Substitutions in a minibinder against a Saprospira ABC transporter ATPase

A loop arginine was the most distinctive residue of the binding site on the target, an ABC transporter ATPase from Saprospira. Three separate helices of the 93-residue starting minibinder met it, through a salt bridge, side-chain packing and a hydrogen bond. All structures here were computed, and every statement about binding is a prediction drawn from a modeled interface, not a measurement.

Target sequence: MANFDAFSPNSRLWIYQGQRPFTAEEQAEWNPKLQAFASSWLSHQRQLKAWGGILQDYFVVLMVDEEQADASGCSIDKSVAFIKEMSQATGQDLFERMFFLYRNEEGQIEGLPSTDFAAAFAEGKIKADSPVFNNLVQTKAELESKWEIPLEESWHKNFV

Starting binder: MRAGLSEEQRQLLIAAEFERELDRLPSAVREYLTENRDEVLENIQDAPEGAPLFFALGAYMANDAAELEGFSDEELLAAGVDSEVIREFREQQ

Predicted starting complex, target first:
Amino acid sequence: MANFDAFSPNSRLWIYQGQRPFTAEEQAEWNPKLQAFASSWLSHQRQLKAWGGILQDYFVVLMVDEEQADASGCSIDKSVAFIKEMSQATGQDLFERMFFLYRNEEGQIEGLPSTDFAAAFAEGKIKADSPVFNNLVQTKAELESKWEIPLEESWHKNFV
Amino acid sequence: MRAGLSEEQRQLLIAAEFERELDRLPSAVREYLTENRDEVLENIQDAPEGAPLFFALGAYMANDAAELEGFSDEELLAAGVDSEVIREFREQQ
């Protein structure tokens, strides 16, 4: 079950995103699989304190509280293999990083390839204060405070 | 950001960011970048201020046809290569 709120603010994150929202059926299938993966995720034969789930219909998040055991080496390989399996099963490129998600004026998440994003900004469809998703945040605390931020405060501004 | 750092501090920050990027890569790409660490770091340490490190890594991976040929689309995407660059390369083969 979701005990995301109980994790330490320093918990380490990995964020992957799709180009379209996961369907309700996909979320019903993959949220339990992400949680099961997290529950069995080992590092150096030790169980990681980990969480896995889909956030905001687009984002696959893995989180580890490294107070007791660090994710490294073979444990990272297993998480990458899991994400690859999910990417193939859902038909979404979860490793794609040059597809930019933002909130439109209605507050809905939309996405564009980086070049189309730049054109949309030049046309005024996307503005300096439009929220974007900084998937480079590294900790739970950063996810809560710096993930969804204005374009002008994000690395995305370097592509417009 | 890296603003206000000495050159030595900036290089350490870039190296730390590089190590974190390795931790989200498929093993084939991670091993390749690790084996070529000094060359990769040398090529990406002049990344534009404010640009994410994955963009510099993707440009590094896309610079040579051998790298584009040697890795799958998913591996290249994870490394930061633009999907349009990959598509155009595959179409020219």
């Amino acid at each position: 079950m979701a005990n995301f709120d109980a994790f330490s603010p320093n918990s380490r994150l990995w964020i992957y995103q799709g180009q379209r929202p996961f369907t309700a059926e996909e979320q019903a299938e993959w949220n339990p699989k992400l949680q099961a993966f997290a529950s069995s995720w080992l590092s150096h034969q030790r169980q990681l304190k980990a969480w896995g789930g889909i956030l905001q219909d687009y984002f696959v998040v893995l989180m580890v509280d490294e107070e007791q055991a660090d994710a490294s080496g073979c444990s990272i390989d297993k998480s990458v293999a899991f994400i690859k399996e999910m990417s193939q099963a859902t038909g979404q490129d979860l490793f794609e990083r040059m597809f930019f998600l933002y909130r439109n004026e209605e507050g809905q998440i939309e996405g564009l390839p980086s070049t189309d994003f730049a054109a949309a900004f030049a046309e005024g469809k996307i503005k300096a204060d439009s929220p974007v998703f900084n998937n480079l945040v590294q900790t739970k605390a950063e996810l809560e405070s710096k993930w969804e931020i204005p374009l002008e405060e994000s690395w995305h501004k370097n592509f417009v | 950001m890296r603003a206000g750092l000495s050159e030595e501090q900036r290089q350490l920050l870039i190296a730390a960011e590089f190590e974190r990027e390795l931790d989200r890569l498929p093993s084939a790409v991670r091993e390749y970048l690790t084996e070529n660490r000094d060359e990769v770091l040398e090529n990406i340490q002049d990344a534009p201020e404010g640009a994410p490190l994955f963009f510099a890594l993707g440009a590094y991976m896309a610079n040579d046809a051998a790298e584009l040929e040697g890795f799958s689309d998913e591996e290249l995407l994870a490394a930061g290569v633009d999907s349009e660059v990959i598509r155009e390369f595959r179409e020219q083969q």

That arginine, target R97, lay beside a hydrophobic patch formed by target M98, L136, W155 and F159, which the binder covered with P52, F54 and F55. Binder helix 1 made polar contacts with target R12, W14 and Q138, while helices 5 and 6 reached target K84, F95 and E96. Each candidate carried one substitution and was compared with the current lead, initially the starting design.

(1) R20K, in binder helix 1, ranked worse than the starting design. The arginine had lain against target Q138 and hydrogen-bonded to it, whereas the lysine hardly reached it. The salt bridge from binder R30 to target D77 was among the other contacts lost. Since the charge was unchanged, the longer reach and multiple hydrogen-bond donors of arginine probably mattered.

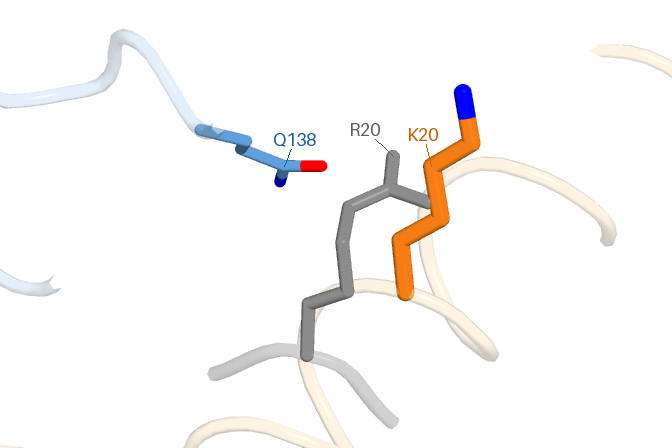
Binder substitution R20K beside target Q138, with the old side chain in gray, the new one in orange and the target in blue. Only one of the repeated predictions is pictured each time, with dashes for its possible hydrogen bonds; some don't hold up in repeat predictions, and the text doesn't count them.

(2) Predicted binding was far weaker with F54N, in binder helix 3. The phenylalanine had rested against target R97, M98, L136 and W155, and with asparagine the binder could not be placed reliably. A small polar amide is costly to bury, and was probably a poor match for this largely nonpolar surface.

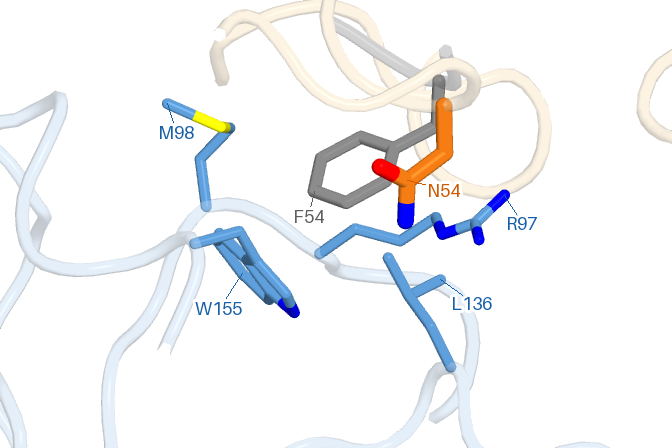
F54N laid onto the earlier design's pose, with target R97, M98, L136 and W155.

(3) R24Q, in binder helix 1, was predicted to be tolerated, ranking about level with the current lead. The arginine had hydrogen-bonded to the backbone of target I15 and pressed against the similarly charged target R97. Glutamine instead formed hydrogen bonds with target R12, L13 and W14 and packed against W14 and Q138. However, the salt bridges from binder E21 to target R97 and from binder D23 to target R12 disappeared. The gains and losses may have canceled, and the substitution was not kept.

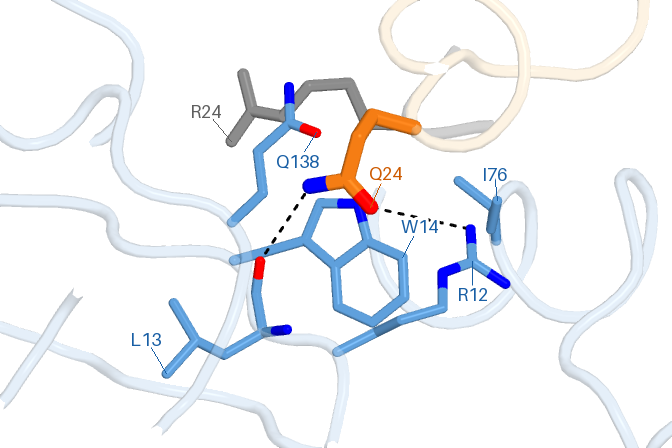
R24Q with the old binder laid onto the new pose, showing target R12, L13, W14, I76 and Q138.

(4) S83A, in binder helix 6, gave a predicted loss. The serine had hydrogen-bonded to target E96, while alanine only grazed target D93. The binder also shifted, losing the hydrogen bond from its R20 to target Q138 and the salt bridge from its E21 to target R97. A hydroxyl is a good partner for a carboxylate, and this one may have helped to fix the binder's orientation.

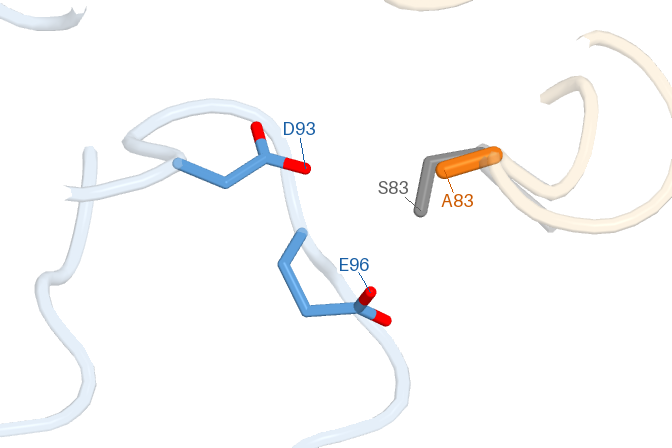
S83A with the old binder laid onto the new pose, near target D93 and E96.

(5) Predicted affinity fell sharply with E74R, in binder helix 5. The glutamate had packed against target K84, and the candidate yielded no dependable model of the complex. Reversing the charge would put two positive side chains together, so repulsion was a likely cause.

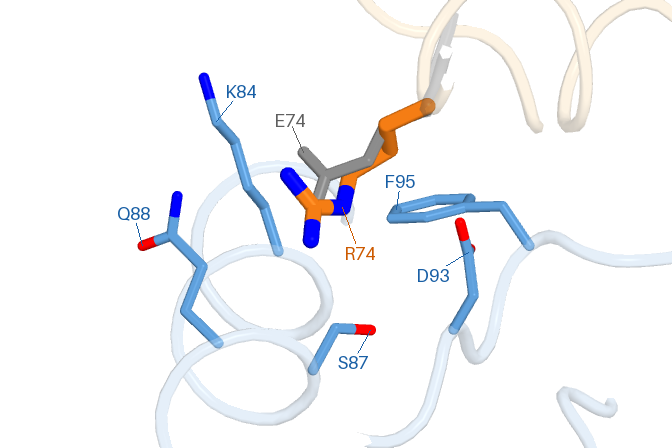
E74R among target K84, S87, Q88, D93 and F95.

(6) N36R, in binder helix 2, ranked better, and this candidate became the current lead. Neither side chain made a lasting contact with the target, but the binder settled into a different position. Binder E21 exchanged its salt bridge with target R97 for a hydrogen bond to target Q138, which binder R20 released. The backbone of binder D23 gained a hydrogen bond to target R12, and binder R24 came close to that same positive residue. The effect appeared to be indirect, and these contacts did not clearly explain it.

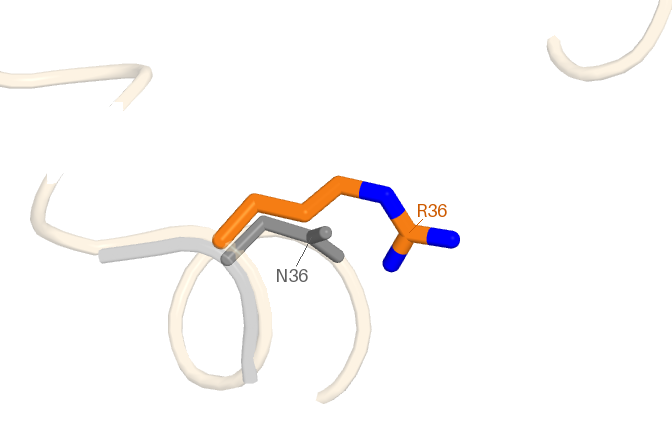
N36R with the old binder laid onto the new pose and no target residue near enough to be drawn.

(7) D23N, in binder helix 1, weakened predicted binding relative to the new lead. Both residues made the same hydrogen bond from their backbone to target R12. Elsewhere, binder R20 regained target Q138 and formed a salt bridge with target E142, while binder F55 lost its packing against target L136. That lost packing, or the removal of a negative charge near target R12, may have outweighed the added polar contacts.

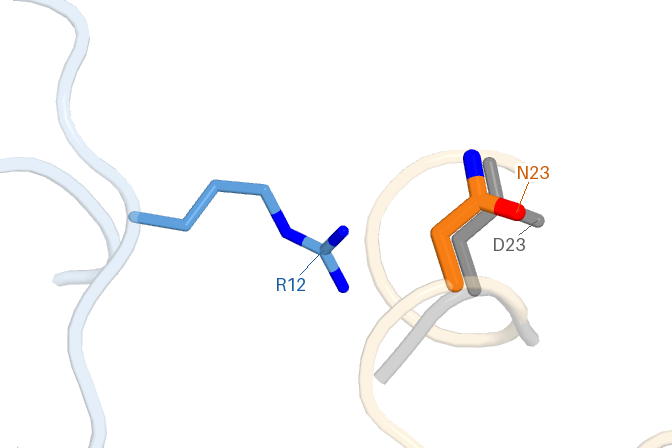
D23N next to target R12.

(8) F55R, in binder helix 3, was predicted to be severely damaging. In the current lead the phenylalanine sat against target M98, L136 and W155, and with arginine no credible binding arrangement emerged. The substitution probably both removed hydrophobic packing and forced a charge onto a surface poorly able to accommodate it.

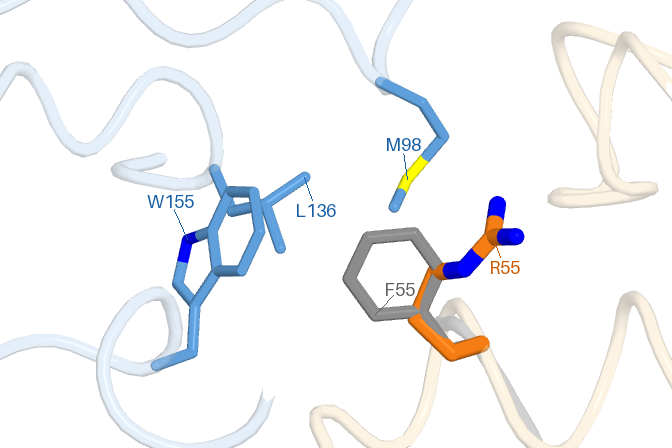
F55R laid onto the earlier design's pose, with target M98, L136 and W155.

(9) A large predicted loss followed G50F, in the binder loop before helix 3. The glycine had only brushed target W155 and N158, and the position of the substituted binder was left uncertain. There may have been no room for an aromatic ring, or the loop may have needed a backbone shape that glycine adopts more easily than other residues.

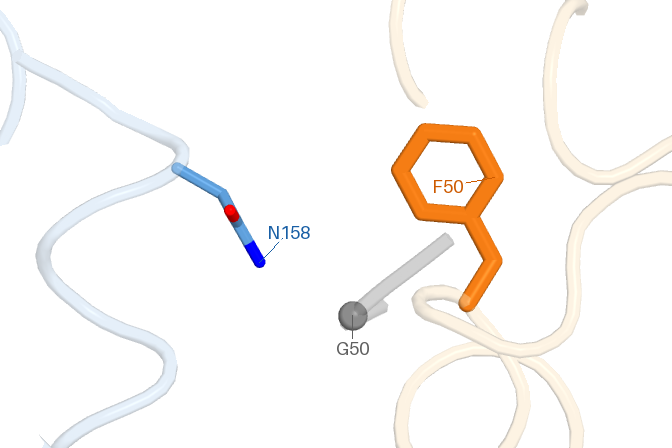
G50F laid onto the earlier design's pose, beside target N158.

(10) R24E, in binder helix 1, ranked far worse. In the current lead the arginine hydrogen-bonded to the backbone of target L13, bonded through its own backbone to target W14, and packed against target W14 and Q138. It also lay near target R12, so an acid might have seemed a better partner, yet no reliable complex was obtained. Because neutral glutamine had been tolerated in the starting design, the added negative charge was a likelier cause than the missing positive one. The contacts did not show why.

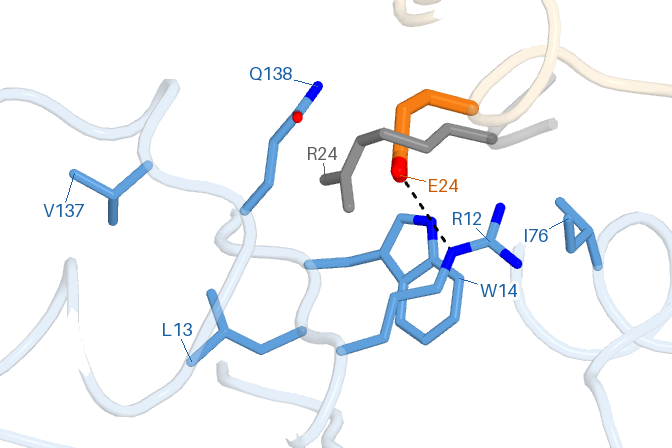
R24E with target R12, L13, W14, I76, V137 and Q138.

(11) Predicted affinity rose with A51I, in the binder loop before helix 3. Alanine had made only glancing contact with target N158, whereas isoleucine packed against it. The larger, branched side chain probably filled space at the edge of the hydrophobic patch. The candidate, carrying both N36R and A51I, became the current lead.

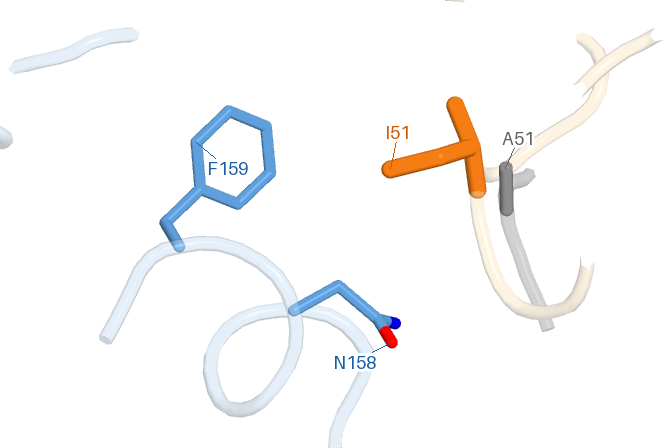
A51I beside target N158 and F159.

(12) A56V, in binder helix 3, left predicted binding essentially unchanged. Neither residue engaged the target consistently, although the neighboring binder F54 and F55 both did. The extra bulk presumably had no target surface to cover, and the current lead retained alanine.

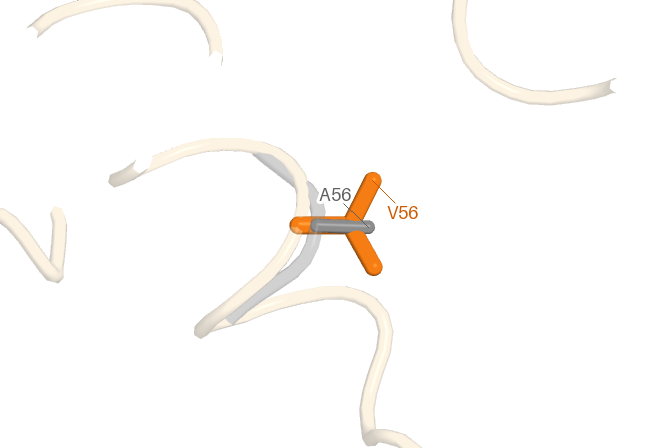
A56V, with no target residue close enough to be drawn.

(13) E74D, in binder helix 5, ranked worse. Glutamate in the current lead formed a salt bridge with target K84 and packed against both K84 and F95. Aspartate preserved the contacts with the lysine but no longer packed against target F95, and the hydrogen bond from the backbone of binder R24 to target W14 was also lost. Together with E74R, this suggested that the position benefited from both a negative charge and the extra methylene of glutamate.

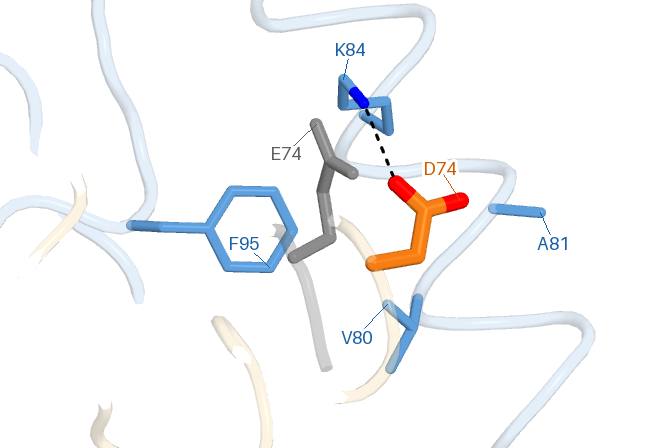
E74D with target V80, A81, K84 and F95.

(14) With R24P, in binder helix 1, predicted binding was much weaker. The arginine had engaged target L13, W14 and Q138, and the proline candidate could not be positioned with confidence. Proline tends to distort helices, and its side chain cannot donate the hydrogen bond that both arginine and glutamine made to the backbone of target L13. Either property could have contributed.

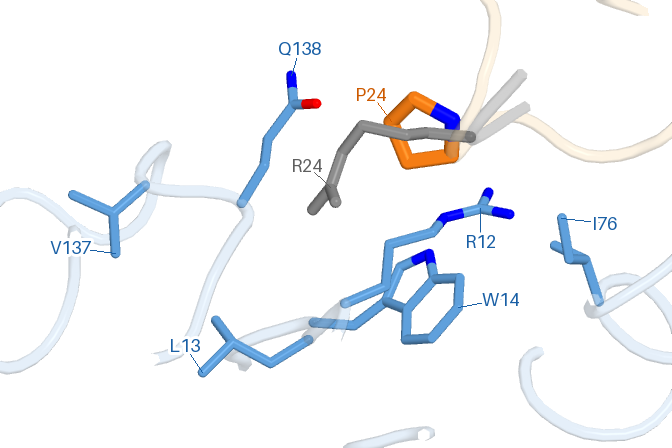
R24P with target R12, L13, W14, I76, V137 and Q138.

(15) F54I, in binder helix 3, was predicted to be advantageous and was carried forward. In the current lead the phenylalanine had packed against target R97 and L136, and isoleucine kept only the L136 contact. However, binder F55 now reached target F159, and the backbone of binder A78 gained a hydrogen bond to target R97. A smaller side chain that, unlike asparagine, remained hydrophobic may have let the surrounding residues fit more closely.

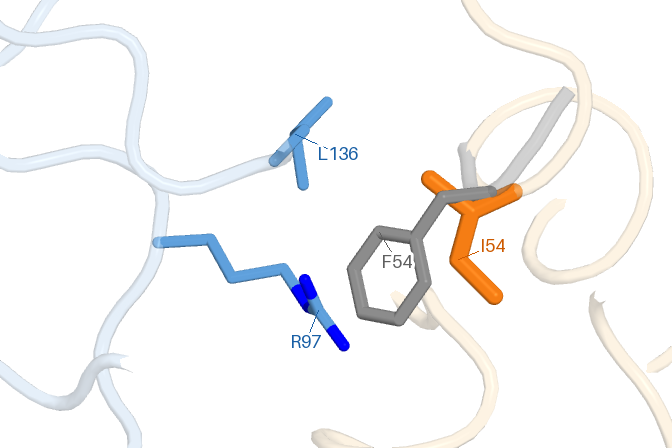
F54I beside target R97 and L136.

The best design overall combined N36R, A51I and F54I. It ranked far better than the starting design, and its interface was predicted with confidence.

Final binder: MRAGLSEEQRQLLIAAEFERELDRLPSAVREYLTERRDEVLENIQDAPEGIPLIFALGAYMANDAAELEGFSDEELLAAGVDSEVIREFREQQ

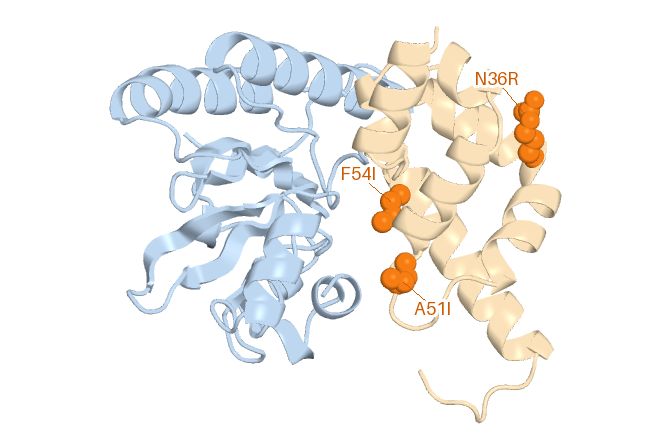
The whole final complex, with the target in pale blue, the binder in pale orange and the side chains that differ from the start as orange spheres.

Against this target, the predictions favored nonpolar cover for the surface around target L136, W155, N158 and F159. Binder I51, P52, I54 and F55 supplied it, next to a glycine at position 50 whose backbone hydrogen-bonded to target N158. Fit appeared to matter more than size, since isoleucine was preferred both to a smaller residue at binder position 51 and to a larger one at 54.

Around that patch, the predictions favored glutamate at binder position 74 to reach target K84 and F95, and serine at 83 to bond with target E96. Binder position 24 suited a long hydrogen-bond donor facing the target strand at L13 and W14, either arginine or, as tested in the starting design, glutamine. Arginine at binder position 20 and aspartate at 23 outranked their close analogs, and arginine at 36 helped without any steady contact. Target R97 was ultimately held by the backbones of binder L77 and A78 and by packing from binder F55. The changes to the binder that the predictions most disfavored were a polar or charged residue at 54 or 55, a bulky ring at 50, a positive charge at 74, and an acid or proline at 24.